A single tyrosine is the only aromatic residue in a site otherwise made largely of acidic side chains, glutamines, leucines and glycines. The site belongs to the target, an acyl carrier protein from Streptomycetaceae, and the binder is a nanobody. All structures and effects described here come from computation, not experiment.

Target sequence: MTAVPSPALPDVAQTVTARWMAVLQQDEELEDYTFFELGGTSIAASQLILQLGRDFGQRIPLTALTNHPTLRQFRDHLVQIVTR

Starting nanobody, numbered sequentially along the chain: EVQLVESGGGLVQAGDSLRLSCTASGRDLRHGNVAWFRQAPGKEREFVSVINMRNGNTDYADSVRGRFSISADSAKNTVYLQMNSLKPEDTAVYYCAVTFSRRNLPLSAPGNFFHWGQGTQVTVSS

Backbone model:
């Protein structure tokens, strides 16, 4: 049995972007707007973090979002912690 | 953080015109839907007009259609409401609001706007 290759970095970034846009009901990215500028609430933030934790099989702290609040910052941060 | 400041309100006579301005700071408006709402004493906040900053599409409440015109100056990060043929029933506090990149949501509903100015008073005497 050979191991299945790990997903490439674009797959992690695509998943983060898709979850972000779905939770915020966006129709375009806007990578440099904060989650909260785009109408994100504390409930939506918790939903996003929980969904991504399930997607990646690891706990993601809410501070990952609050310390990296734009899509660009958050996506780059999650790529680092998920693929290390 | 985007901040909105309305200006241009005042006391005018019925039949007069006024131009309101809504200037944004902290974020440019080019990806926004920018709306004017108004609230008369004892009434709920009501939709007046909206502009989609990406494509220039506009819409108006029936009560103001043909009298009011919304426009934008993206270089000044400013949206205008030209109000012509003013009537006493146009008396209200006028609010500017913006929401960014929301799909398939009614732009006439105040609950779909997440950034608001503090308002400017318009009073139309007969």
């Amino acid at each position: 049995m050979t191991a299945v290759p790990s997903p490439a970095l674009p797959d992690v970034a695509q998943t983060v972007t898709a979850r972000w846009m779905a939770v915020l009901q966006q129709d375009e990215e806007l990578e440099d707007y904060t989650f909260f500028e785009l109408g994100g609430t504390s409930i939506a933030a918790s939903q996003l973090i929980l969904q991504l934790g399930r997607d990646f099989g690891q706990r993601i702290p809410l501070t990952a979002l609050t310390n990296h609040p734009t899509l660009r910052q958050f996506r780059d941060h999650l790529v680092q912690i998920v693929t290390r | 953080e985007v901040q909105l400041v309305e200006s241009g309100g005042g006391l005018v006579q019925a039949g007069d015109s006024l131009r309101l301005s809504c200037t944004a700071s902290g974020r440019d408006l080019r990806h926004g839907n920018v709306a004017w709402f108004r609230q008369a004493p004892g009434k709920e906040r009501e939709f007046v007009s909206v502009i989609n900053m990406r494509n220039g599409n506009t819409d108006y409440a029936d009560s103001v259609r043909g009298r009011f015109s919304i426009s934008a100056d993206s270089a000044k990060n400013t949206v205008y409401l030209q109000m012509n043929s003013l009537k006493p029933e146009d008396t209200a506090v006028y609010y500017c609001a913006v929401t960014f990149s929301r799909r398939n949501l009614p732009l006439s509903a105040p609950g779909n706007f997440f950034h608001w100015g503090q308002g400017t008073q318009v009073t139309v005497s007969s």

In the starting model, the binder's CDR1 reaches target Tyr33 and Glu37 through Arg27, and target Glu28 and Leu30 through His31. In CDR2, Arg54 pairs with target Asp27 and Glu28. CDR3 runs along the target from Leu24 to Glu28 and also meets Tyr33, Glu37 and Gly39. Mutations are always in the binder, and each mutant is built from and compared with the current lead, initially this design.

Is binding predicted to be preserved in the p.Arg27Phe/p.Phe114Ile mutant?

Result: No, it's reduced. Arg27 offers a salt bridge to target Glu37, packing on Tyr33 and a hydrogen bond to the Asp32 backbone, while Phe114 rests on target Gly39. Phenylalanine cannot replace the polar links, a possible cause, but the mutant has no reliable pose to inspect.

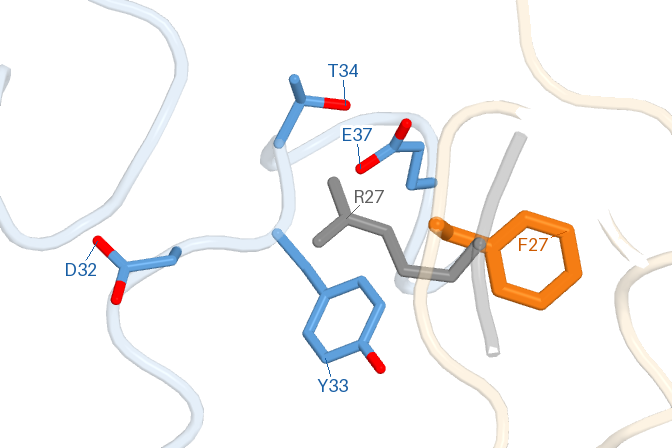
p.Arg27Phe near target Asp32, Tyr33 and Glu37, with the old side chain gray, the new one orange and target residues blue. Throughout, dashed lines are the polar contacts of just the one model drawn; some don't hold up in repeat predictions, and the text doesn't count them.

Is the p.Asp28Glu/p.Arg102His mutant expected to be a stronger binder?

Result: Yes, stronger, and it becomes the current lead. Arg102 hydrogen-bonds to the target Leu24 backbone; His102 instead lies against target Gln26, Asp27 and Glu28, bonding to Gln26 and Asp27 through backbone atoms. Binder Phe100 gains a backbone bond to Gln26, though His31, Arg54 and Ser101 lose polar links. Binder residue 28 only grazes target Tyr33 either way, so histidine's closer fit is the likelier, but unproven, cause.

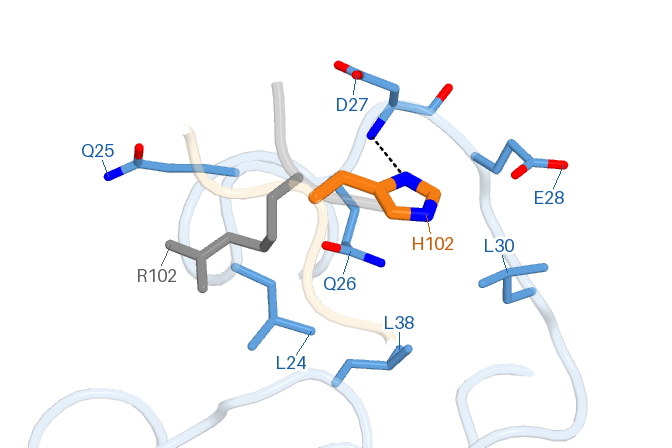
p.Arg102His beside target Leu24, Gln26, Asp27 and Glu28.

Is predicted binding diminished in the p.Arg27His/p.Phe100Leu mutant?

Result: Yes, greatly, and no dependable pose emerges. Both original residues pack on target Tyr33. Histidine is shorter than arginine and usually uncharged, so it may miss target Glu37, while leucine lacks an aromatic face.

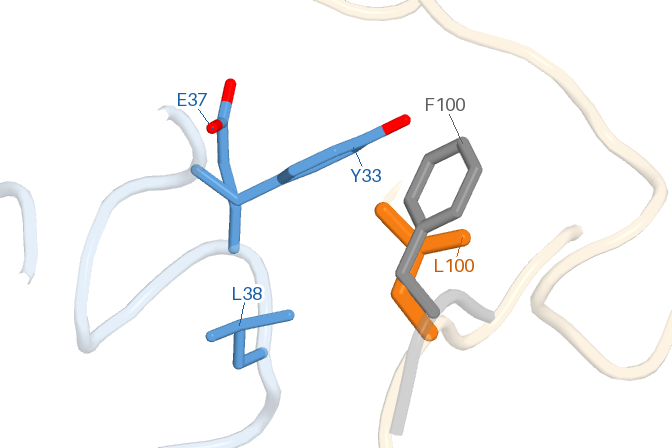
p.Phe100Leu near target Tyr33, Glu37 and Leu38.

True or false: the p.Thr58Ile/p.Ser101Ala mutant is predicted to outperform the current lead.

Result: True, and both mutations are carried forward. Residue 58, in CDR2, has no steady target contact before or after. Ala101, like the serine, just brushes target Gln26, Leu38 and Gly39, now with Glu37 too. Elsewhere, binder His31 regains its hydrogen bond to target Glu28, and Arg103 packs on Gly39 and bonds to its backbone, so the benefit may be indirect.

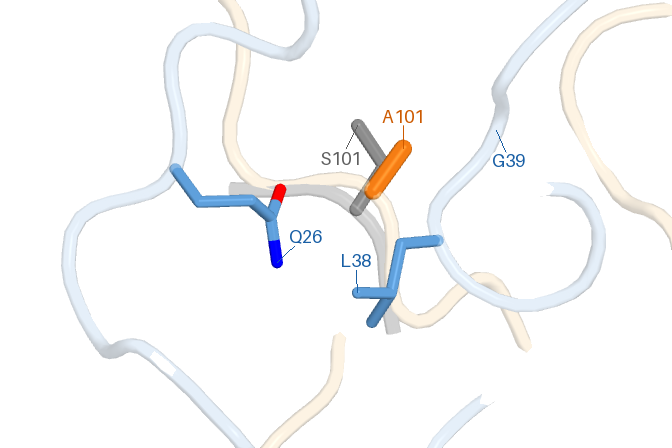
p.Ser101Ala beside target Gln26, Leu38 and Gly39.

Does p.Ala101Tyr/p.Phe114Gly make the binder less effective in the model?

Result: Yes, much less, with no trustworthy pose. Tyrosine may crowd the space beside target Gln26 and Leu38 where alanine fits, and glycine removes the side chain that lay on target Gly39.

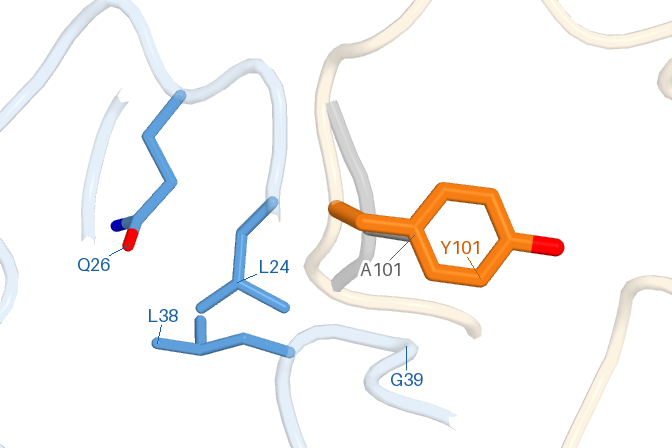
p.Ala101Tyr near target Leu24, Gln26, Leu38 and Gly39.

Does predicted binding survive in the p.Phe100Met/p.Ala101Leu mutant?

Result: No, it falls sharply, and the placement is uncertain. Methionine swaps the ring on target Tyr33 for a flexible chain, while leucine adds bulk near target Leu38. Hydrophobicity alone seems insufficient here.

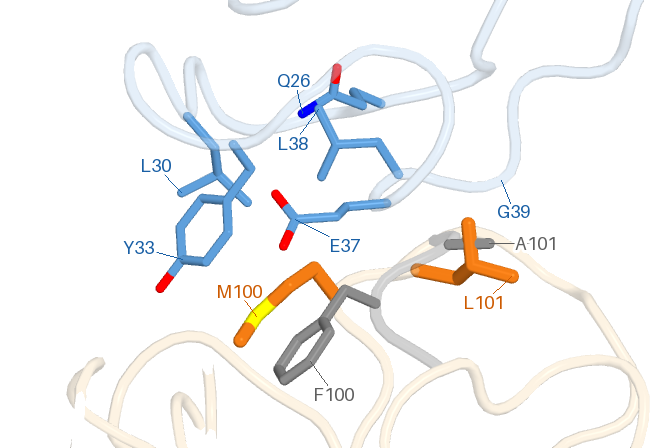
p.Phe100Met/p.Ala101Leu near target Gln26, Tyr33 and Leu38.

Is the p.Ala101Ser/p.His102Ser mutant modelled as a stronger binder?

Result: No, it's weaker. Ser101 touches the target only lightly, as alanine does. Ser102 adds hydrogen bonds to target Gln26 and Asp27 but gives up histidine's packing on Glu28. Binder Arg54 regains its salt bridge to that glutamate, while Arg103 loses its packing on Gly39. Extra polar links apparently do not repay the lost packing.

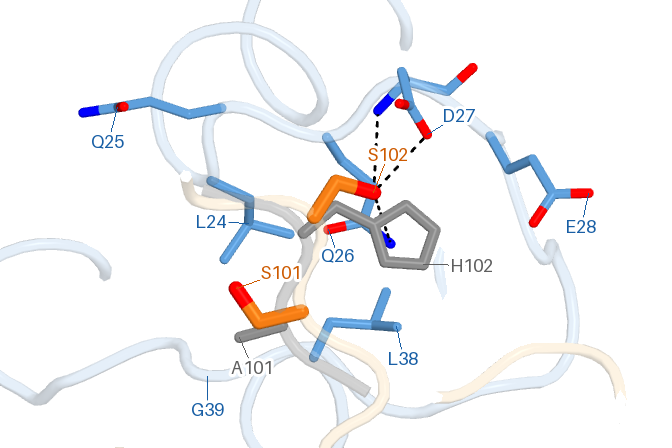
p.Ala101Ser/p.His102Ser beside target Gln26, Asp27, Glu28 and Leu38.

Is binding expected to be diminished in the p.Arg27Gly/p.Arg103Asn mutant?

Result: Yes, severely. Gly27 loses the links to target Asp32 and Glu37 and hardly reaches Tyr33. Asn103 only skims target Gln25 and Gly39, where arginine packs firmly. Binder Phe114 shifts from Gly39 to Glu37 and Ala101 settles on Leu38, but this seems poor compensation for two long, positive side chains.

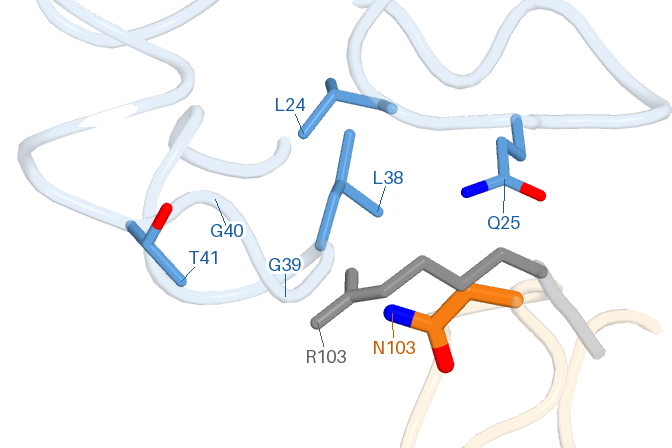
p.Arg103Asn near target Gln25, Leu38 and Gly39.

True or false: the p.Ile58Thr/p.His102Arg mutant would beat the current lead in predicted binding.

Result: False, it would fall far short. Residue 58 still makes no steady contact. Arg102 forms salt bridges with target Asp27 and Glu28, but loses histidine's packing on both and its backbone hydrogen bonds, and binder His31 loses its bond to target Glu28. Fit may matter more than charge on this loop, though an indirect effect of residue 58 remains possible.

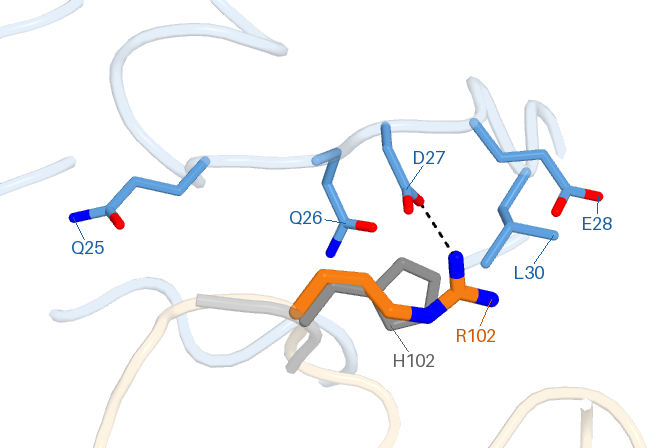
p.His102Arg beside target Gln26, Asp27 and Glu28.

Does p.Arg54Gly/p.Phe100Gly render the binder less effective, as modelled?

Result: Yes, by a wide margin, and no convincing pose is found. The glycines remove both the salt bridge to target Asp27 and the ring on Tyr33, and may also loosen their loops.

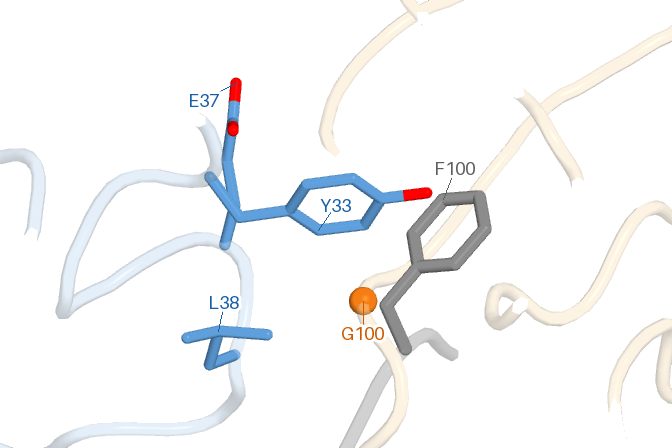
p.Phe100Gly near target Tyr33, Glu37 and Leu38.

Is predicted binding preserved in the p.His31Asn/p.Ala101Ser mutant?

Result: No, it's heavily reduced, without a settled pose. His31 bonds to target Glu28 and packs on Leu30, and the smaller asparagine may not manage both. Serine adds a hydroxyl near target Leu38, and may share the blame.

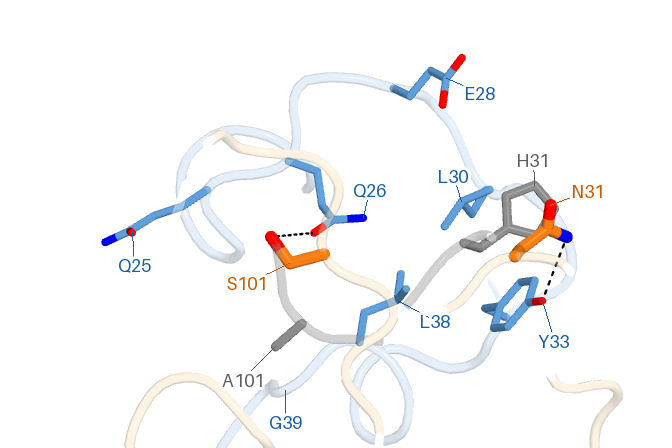
p.His31Asn/p.Ala101Ser near target Glu28, Leu30 and Leu38.

Is the p.Glu28Ala/p.Phe100Ile mutant predicted to bind more strongly?

Result: No, far more weakly, and its pose is unresolved. Binder Glu28 makes only a glancing contact with target Tyr33, so suspicion falls more on replacing the flat ring of Phe100, packed on that tyrosine, with a branched chain.

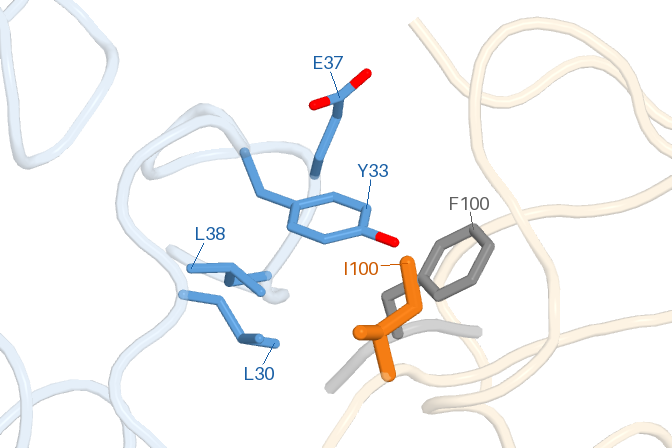
p.Phe100Ile near target Leu30, Tyr33 and Leu38.

Is modelled binding diminished in the p.Phe100Tyr/p.Phe114Val mutant?

Result: No, it is enhanced, and this becomes the current lead. Tyr100 keeps the packing on target Tyr33 and the backbone bond to Gln26. Val114 packs on target Glu37 instead of Gly39, and binder His115 gains packing and a hydrogen bond with Glu37. The smaller residue may let this end of CDR3 settle closer, though the two mutations' contributions cannot be separated.

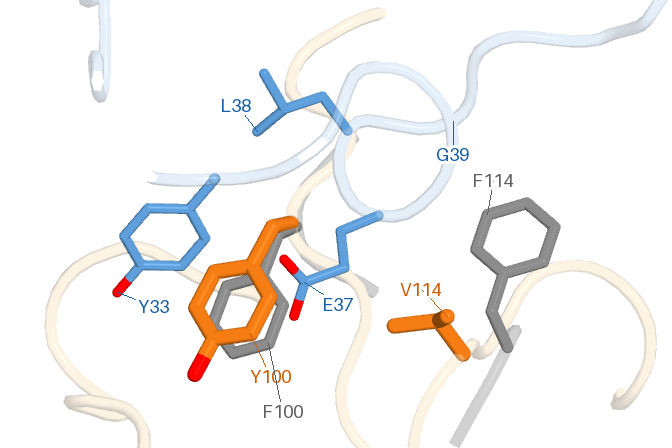
p.Phe100Tyr/p.Phe114Val beside target Tyr33, Glu37 and Gly39.

True or false: the p.Tyr100Phe/p.Arg103Gln mutant is expected to outperform the current lead.

Result: False, it would badly underperform. Phe100 makes the same contacts as tyrosine. Gln103 still packs on target Gln25 but loses both links to Gly39, suggesting that arginine's reach matters. Binder Val114 also loses its packing on target Glu37, while His102 adds a bond to Asp27.

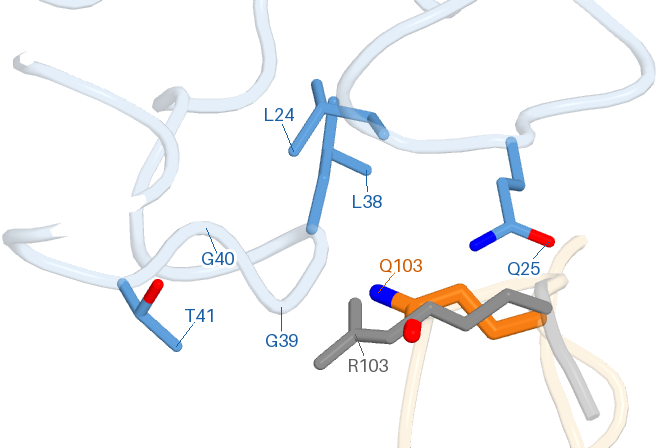
p.Arg103Gln near target Gln25, Leu38 and Gly39.

Does p.Arg27Tyr/p.Glu28Ala lower the binder's predicted effectiveness?

Result: Yes, drastically, leaving no reliable pose. Tyrosine might pack on target Tyr33, but cannot reproduce arginine's salt bridge to Glu37. The slight contact of binder Glu28 with Tyr33 explains little.

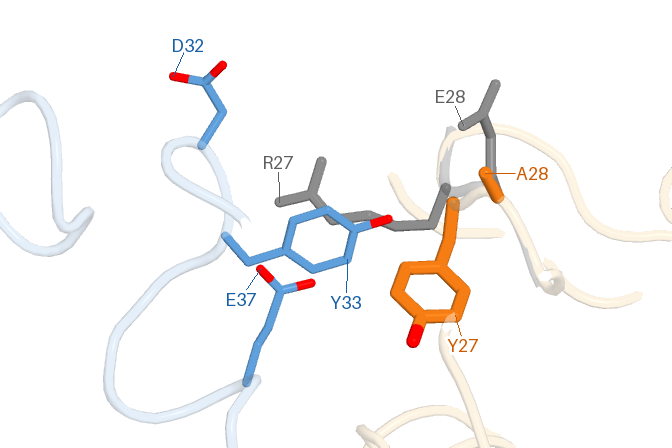
p.Arg27Tyr/p.Glu28Ala, laid onto the earlier design's pose, near target Asp32, Tyr33 and Glu37.

Is binding expected to hold up in the p.Arg27Thr/p.Tyr100Trp mutant?

Result: No, it drops steeply, and the pose is in doubt. Threonine has neither the length nor the charge to pair with target Glu37. Tryptophan may be too large beside target Tyr33, but losing Arg27 could account for the result by itself.

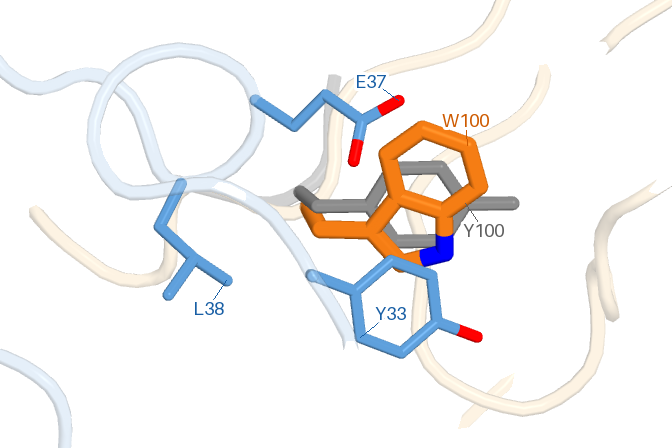
p.Tyr100Trp near target Tyr33, Glu37 and Leu38.

Is the p.Glu28Ile/p.Val114Tyr mutant a stronger binder by prediction?

Result: No, it's much weaker, with no credible placement. A bulky tyrosine could disturb the fit of Val114 and His115 against target Glu37. Binder Glu28 only grazes the target, yet isoleucine there could alter the shape of CDR1.

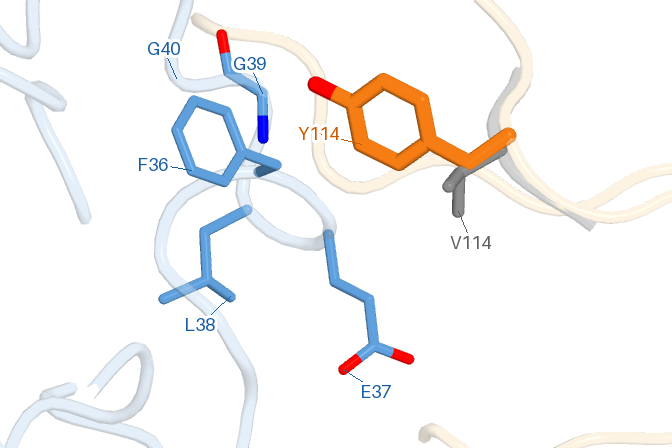
p.Val114Tyr, laid onto the earlier design's pose, near target Glu37, Leu38 and Gly39.

Is computed binding diminished in the p.His31Arg/p.His102Asn mutant?

Result: Yes, substantially. Arg31 keeps the packing on target Leu30 and turns the hydrogen bond with Glu28 into a salt bridge. Asn102 hydrogen-bonds to target Gln26 and Asp27 but no longer packs on Asp27 or Glu28. As with serine and arginine at 102, lost ring packing is a plausible cause.

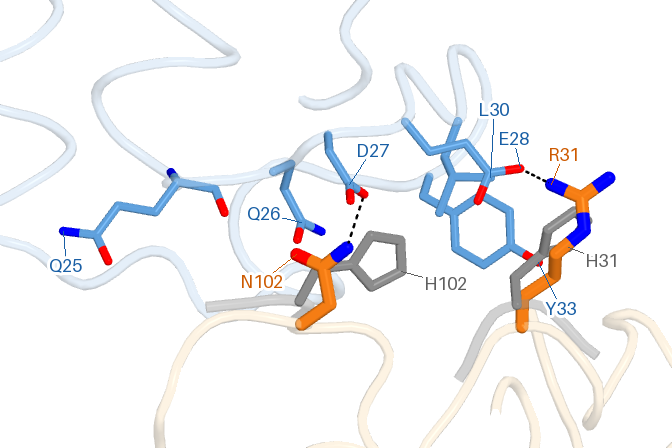
p.His31Arg/p.His102Asn beside target Gln26, Asp27, Glu28 and Leu30.

The best design overall carries p.Asp28Glu/p.Thr58Ile/p.Phe100Tyr/p.Ser101Ala/p.Arg102His/p.Phe114Val. It has a confidently modelled interface and is predicted to bind far better than the start.

Final sequence: EVQLVESGGGLVQAGDSLRLSCTASGRELRHGNVAWFRQAPGKEREFVSVINMRNGNIDYADSVRGRFSISADSAKNTVYLQMNSLKPEDTAVYYCAVTYAHRNLPLSAPGNFVHWGQGTQVTVSS

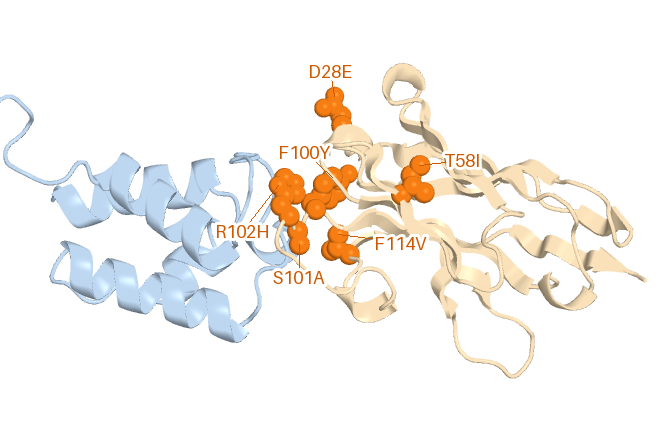
The whole final complex, with the target pale blue, the binder pale orange and the side chains that differ from the start as orange spheres.

What does this target want from a binder? Every mutant changes two positions, so single-residue preferences are inferences. The predictions favor flanking target Tyr33 with Arg27, which also pairs with target Glu37, and a tyrosine or phenylalanine at binder position 100. Along the acidic loop, they favor His102 lying against target Gln26 to Glu28, His31 joining target Glu28 and Leu30, and Arg54 pairing with target Asp27. The long Arg103 spans target Gln25 and Gly39. A small alanine suits position 101, and a compact valine at 114 sits with His115 on target Glu37.

The predictions disfavor replacing Arg27 or Arg103, removing the ring at 100, and adding bulk at 101. They also caution against trading the packing of His102 for extra salt bridges or hydrogen bonds, however inviting the target's acidic surface looks.